The surface covered by the binder on this thioredoxin from Platyhelminthes, the flatworms, took in the active-site region, neighbouring loops, an acidic patch and a largely hydrophobic stretch near the N-terminus. The binder was a 64-residue minibinder with two helices. Every structure and every judgement about binding here came from prediction, with no measurement behind it.

Target sequence: MALLIRCVLISRKKFEITFNFLLSEMPIQPVAIRFINSVWRTSRISQFHLHHLSSTRPECGITNIQDAVDFQNRVLKNSAPVLVDFHATWCTPCKLLGPRLEAVMQTHMKSVLLARVDIDKNDELAAKYEISAVPTVIAMKNGQEISRFTGLKEKEFIEKVIASLTV

Starting binder sequence: QDEEFREMLESFTENYAYYKRRLRRLAKNMGSKKNRKKYRRLLRRFRMMIKSFLIFLEAYLEKQ

In the starting model, the binder's first helix lay against target T92, P93 and L96 and also reached target I5 and L22. Its second helix ran from the target's acidic D120 and D123, past W90 and the S132–V134 loop, to F15 and F19. Each step changed the best design so far, called the parent sequence, and was compared with it.

The first step, F12Y in the binder's first helix, underperformed in silico. The phenylalanine had only grazed target M1 and L22, and the tyrosine found no steady partner. The binder shifted, gaining contacts with target A127 and F15 but losing the hydrogen bonds from its S11 and N15 to target T92 and W90. The added hydroxyl may have been awkward to accommodate in the original pose, and the change was dropped.

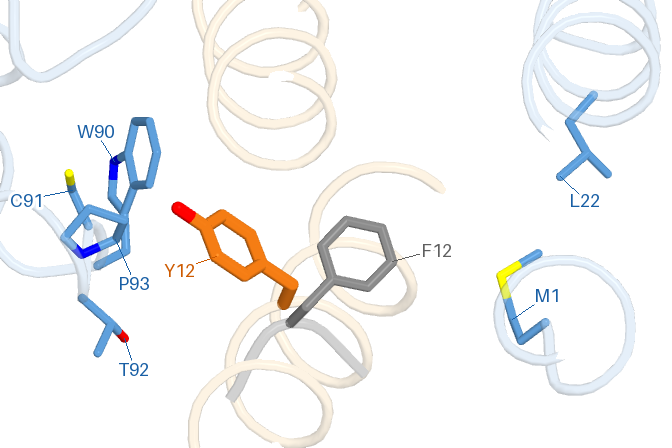
F12Y near target M1, L22 and W90–P93, with the old side chain in gray, the new one in orange and target residues in blue. Dashes in these pictures mark polar contacts in a single prediction; the description keeps to bonds found in a majority of the models.

S52L, in the second helix, performed about as well as the parent sequence in silico. The serine had rested against target V134 and hydrogen-bonded to its backbone. Leucine cannot make that bond with its side chain, and in a shifted pose it lay against target W90 and P93. Binder Y18 and Y19 picked up target D120, while binder M8 lost P93 and L96. One set of contacts seemed to have been traded for another of similar worth, and serine stayed.

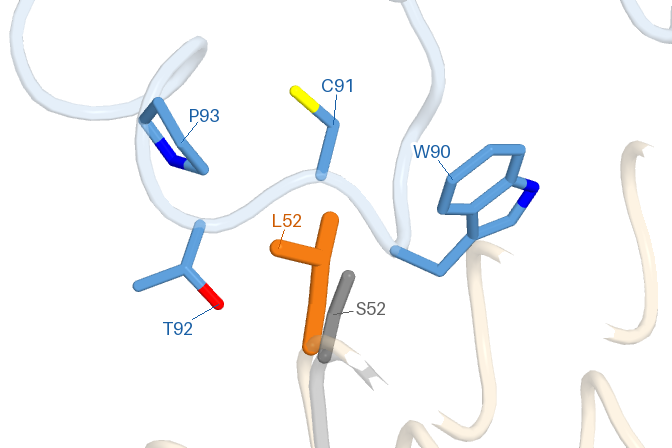
S52L beside target W90, C91, T92 and P93, with the old binder laid onto the new pose.

With T13S, performance in silico was essentially unchanged. This first-helix threonine had only brushed target M1, and serine made no lasting contact. Although the binder gained contacts elsewhere with target L4, I5 and F15, the threonine's methyl group appeared to matter little. The parent sequence was kept.

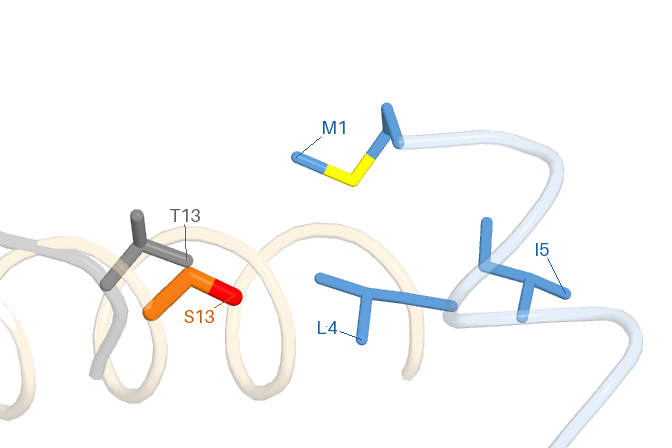
T13S near target M1, L4 and I5.

M48I outperformed the parent sequence in silico. From the second helix, methionine had touched target W90, I119, S132 and A133. Isoleucine gave up W90 but kept the others and added I131 and V134. Its compact, branched side chain probably fitted this largely nonpolar recess better than the long, flexible methionine. Nearby, binder S52 came against target W90, and binder S11 moved its hydrogen bond from T92 to the W90 backbone as binder N15 lost its own bond there. The change was carried forward.

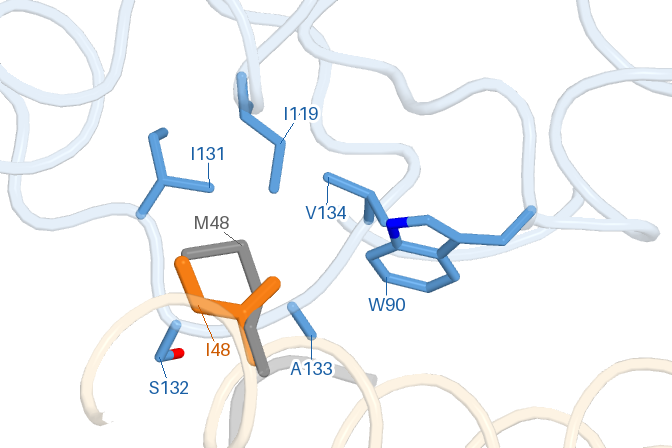
M48I among target W90, I119, I131, S132, A133 and V134.

The next step combined Q1D, M8Y and T13G, and it outperformed the parent sequence in silico. Binder position 1 had no steady contact before or after, and glycine at 13 skimmed target M1 as threonine had. The clearest difference was at position 8 in the first helix, where methionine had covered target T92 and P93 and tyrosine extended over W90 and C91 as well. A broad aromatic ring plausibly suited this tryptophan- and proline-bearing surface, but no variant separated its effect from the others. All three changes entered the parent sequence.

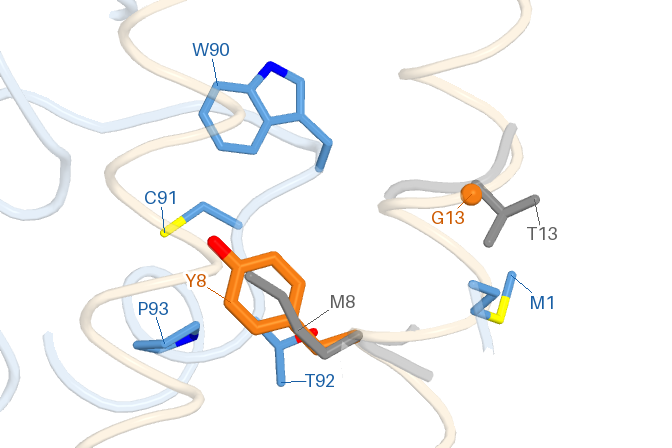
M8Y and T13G with target M1, W90, C91, T92 and P93.

Together, E10N, R41H and R47S underperformed in silico. Binder position 10 lost a faint contact with target M1. In the second helix, histidine at 41 still touched target D123, but a hydrogen bond replaced the arginine's salt bridge. Serine at 47 no longer reached target L23 and only brushed F19 and S132. Losing a charge pair on the acidic patch could have been costly, as could shortening a side chain beside a hydrophobic one, but the effects could not be separated. None of these changes was kept.

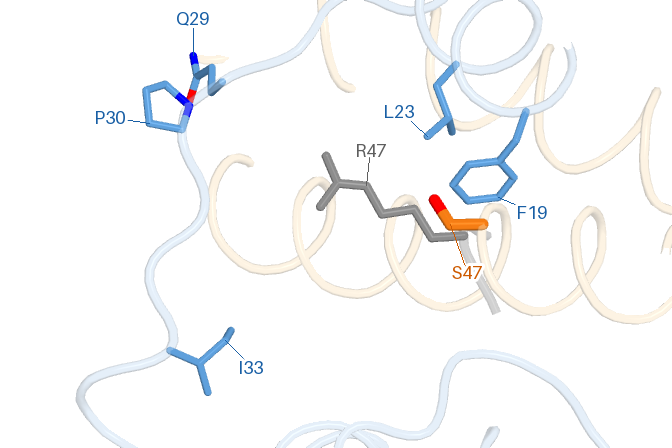
R47S near target F19, L23, Q29, P30 and I33.

R40K made no appreciable difference in silico. The second-helix arginine had been at the edge of target F35, and lysine preserved the charge without any steady contact. Binder Y8 also lost its contact with target W90. Position 40 seemed peripheral in this model, and arginine remained.

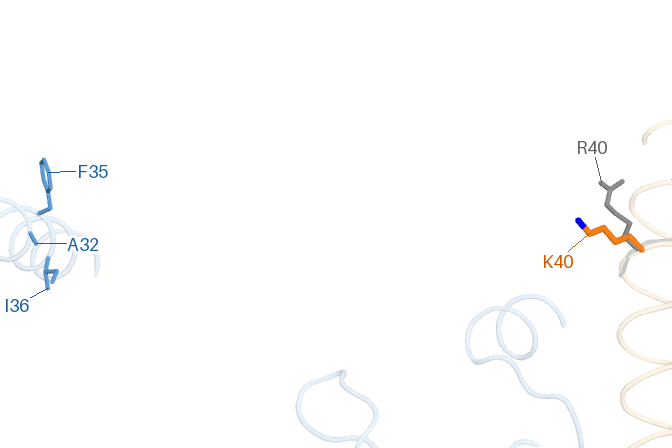
R40K near target A32, F35 and I36.

L54N came out level with the parent sequence in silico. Leucine had nestled among target F15, T18, F19 and L22, a natural setting for a nonpolar side chain, whereas polar asparagine held none of them. The pose shifted, and binder Y16 and K20 lost target L22 and E25, respectively. The contacts did not explain why these losses cost so little. Leucine was retained.

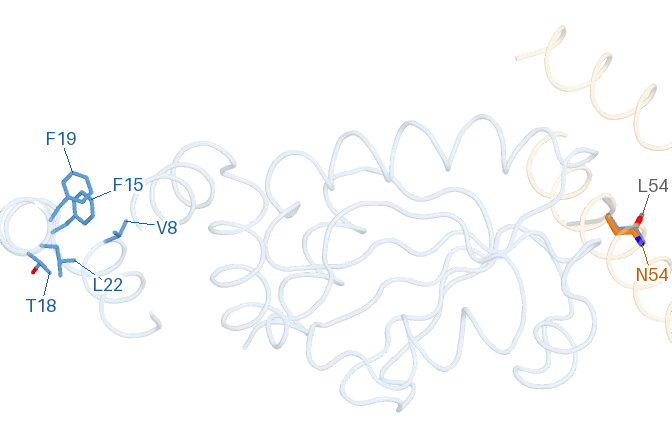
L54N with target V8, F15, T18, F19 and L22.

R47W neither outperformed nor underperformed in silico. Tryptophan kept the arginine's contact with target L23 and added M26, as might be expected of a large ring beside nonpolar residues. However, binder L43 lost M26, and binder K20 lost its salt bridge to target E25. The gain and losses may have cancelled, and the change was not adopted.

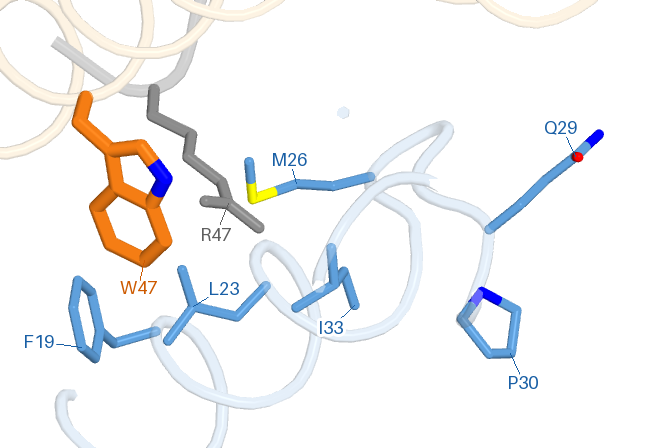
R47W with target F19, L23, M26, Q29, P30 and I33.

Near the start of the first helix, E4S left performance in silico about where it was. Glutamate had leaned on target L96, while the shorter serine scarcely reached T92 and L96. That contact at the rim of the interface apparently contributed little, and the parent sequence stood.

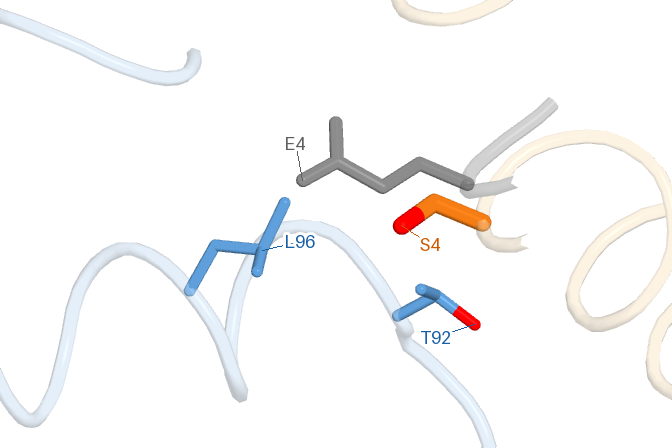
E4S beside target T92 and L96.

The combination of R45I, R47K and L54A roughly matched the parent sequence in silico. Isoleucine at 45 lost the salt bridge to target D120 but still lay against D120 and D123, and it added I119. Lysine at 47 left target L23 and only grazed S132, while alanine at 54 gave up the whole hydrophobic cluster around target F19. The pose shifted, again with no evident penalty for removing binder L54. The result also suggested that the L23 contact was dispensable, at least in this combination. These changes were set aside.

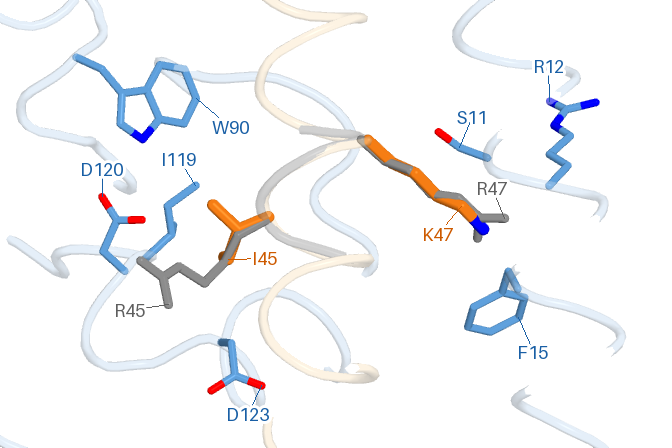
R45I and R47K with target S11, R12, F15, W90, I119, D120 and D123, the old binder laid onto the new pose.

M49L, in the second helix, outperformed the parent sequence in silico. Both methionine and leucine lay against target W90, but with leucine present, neighbouring binder I48 reached that ring too. A salt bridge between binder E7 and target K95 was lost. Leucine has fewer rotatable bonds than methionine and favors helices, so it may have provided a firmer nonpolar seat for the tryptophan. This design became the parent sequence.

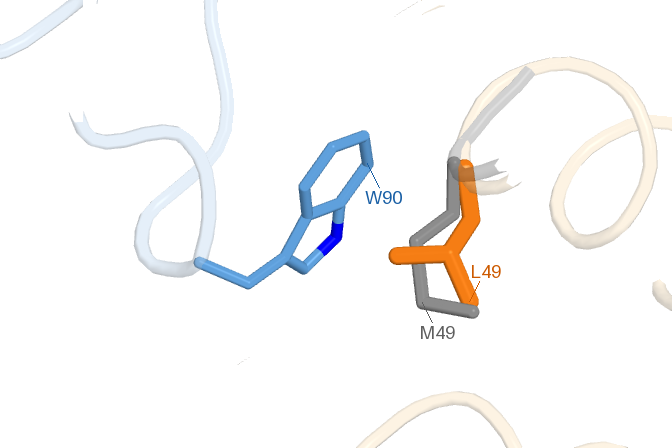
M49L beside target W90.

Making E4L, R25E and R45I together brought no clear change in silico. Leucine at 4 touched target T92 as well as L96, and binder position 25 had no steady partner with either charge. Isoleucine at 45 again stayed against target D120 and D123 without the salt bridge. Binder R41 gained a hydrogen bond to the D120 backbone and binder R44 settled against D123, which may have compensated. The parent sequence was unchanged.

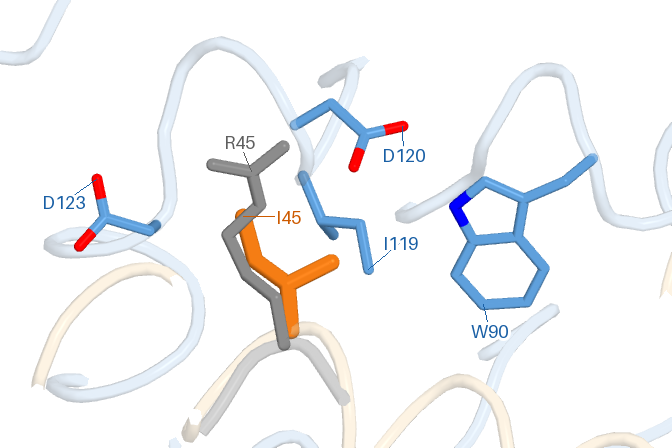
R45I with target W90, I119, D120 and D123.

L54E performed on a par with the parent sequence in silico. Leucine had contacted target F15, T18 and F19, and glutamate kept only F15. The pose shifted, with losses at target E25, M26 and I28, while the salt bridge from binder E7 to target K95 returned. As with asparagine and alanine, the model seemed able to absorb the loss of this leucine by repositioning the binder. The change was not kept.

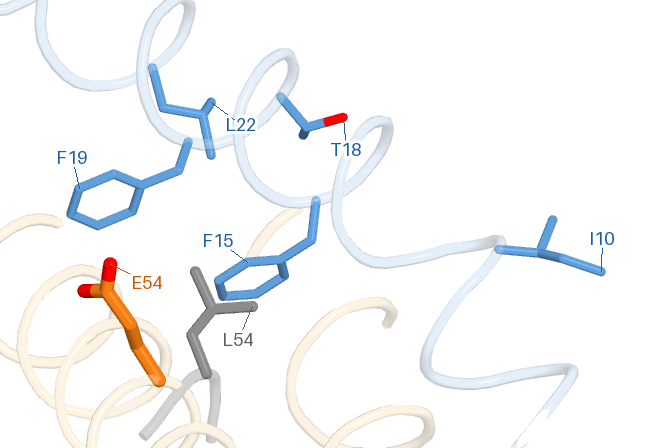
L54E with target I10, F15, T18, F19 and L22.

On its own, E4L also tied with the parent sequence in silico. Leucine added target T92 to the L96 contact, and binder E7 gained T92 and a salt bridge to target K95. Since neither a smaller residue nor a more hydrophobic one had altered the outcome, binder position 4 appeared permissive. Glutamate stayed.

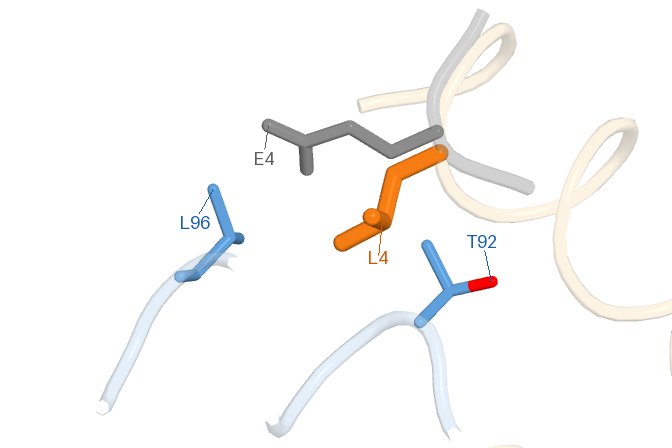
E4L beside target T92 and L96.

For R44Q, the result in silico was much the same as for the parent sequence. This second-helix arginine had formed a salt bridge with target D123 and touched A127. Glutamine kept A127 and hydrogen-bonded to the D123 backbone, so a neutral polar side chain seemed sufficient, perhaps because binder R41 and R45 still faced the acidic patch. Arginine was retained.

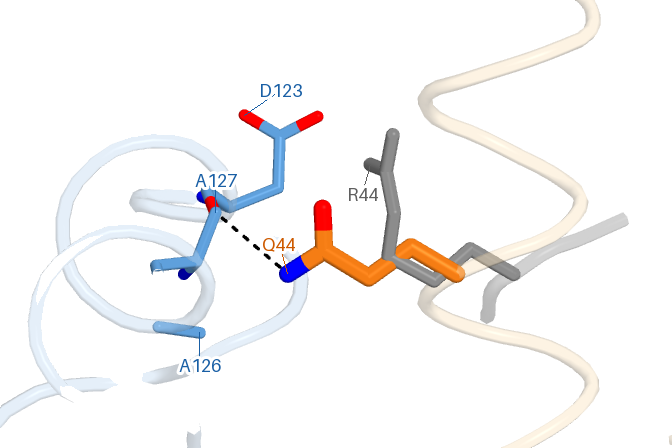
R44Q with target D123, A126 and A127.

S52E underperformed in silico by a wide margin. Serine had sat against target W90, A133 and V134, hydrogen-bonded to the V134 backbone. Glutamate made no steady contact, and the binder adopted a different pose. Leucine had been tolerated here in an earlier parent sequence, so neither extra bulk nor loss of the hydrogen bond was an adequate explanation alone. More likely, the site could not accommodate a buried negative charge. The change was rejected.

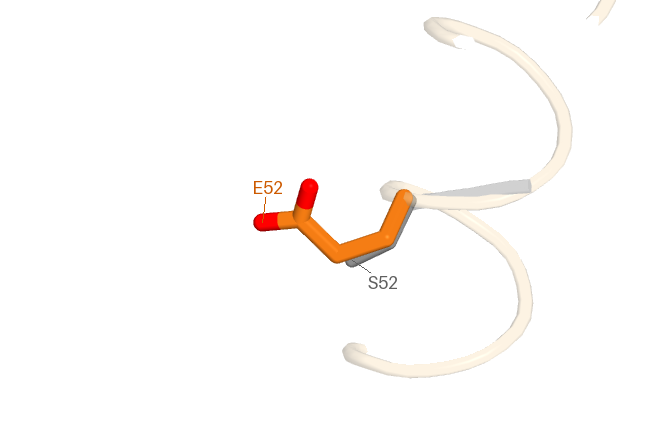
S52E with the old binder laid onto the new pose, where no target residue is close enough to be drawn.

The best design overall carried Q1D, M8Y, T13G, M48I and M49L. It far outperformed the starting binder in silico, and its interface was predicted with confidence.

Final binder sequence: DDEEFREYLESFGENYAYYKRRLRRLAKNMGSKKNRKKYRRLLRRFRILIKSFLIFLEAYLEKQ

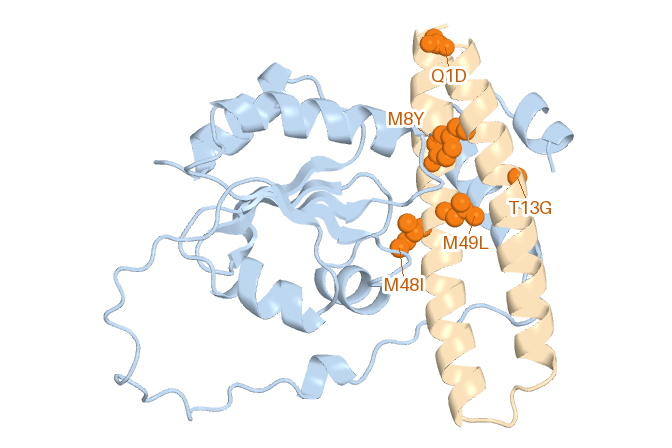
The whole final complex, with the target in pale blue, the binder in pale orange and side chains that differ from the start as orange spheres.

Taken together, the predictions favored close, uncharged packing around target W90 and the I131–V134 loop. The best-supported choices were branched hydrophobic side chains: isoleucine at binder position 48, reaching target I119 and that loop, and leucine at 49 against W90. Serine at binder 52 fitted beside them and bonded to the target's V134 backbone, with leucine tolerated in a shifted pose. Tyrosine at binder 8 covered target W90–P93, although its benefit was seen only alongside other changes.

At target D120 and D123, the favored design presented arginines at binder 41, 44 and 45. The charge at 44 or 45 could be given up, whereas 41 was altered only in a combination that underperformed. Binder positions 4, 40 and 54 accepted the substitutions tried, even though L54 looked well packed, and 47 accepted tryptophan. The predictions argued against tyrosine at binder 12, against combining E10N, R41H and R47S, and most strongly against glutamate at binder 52.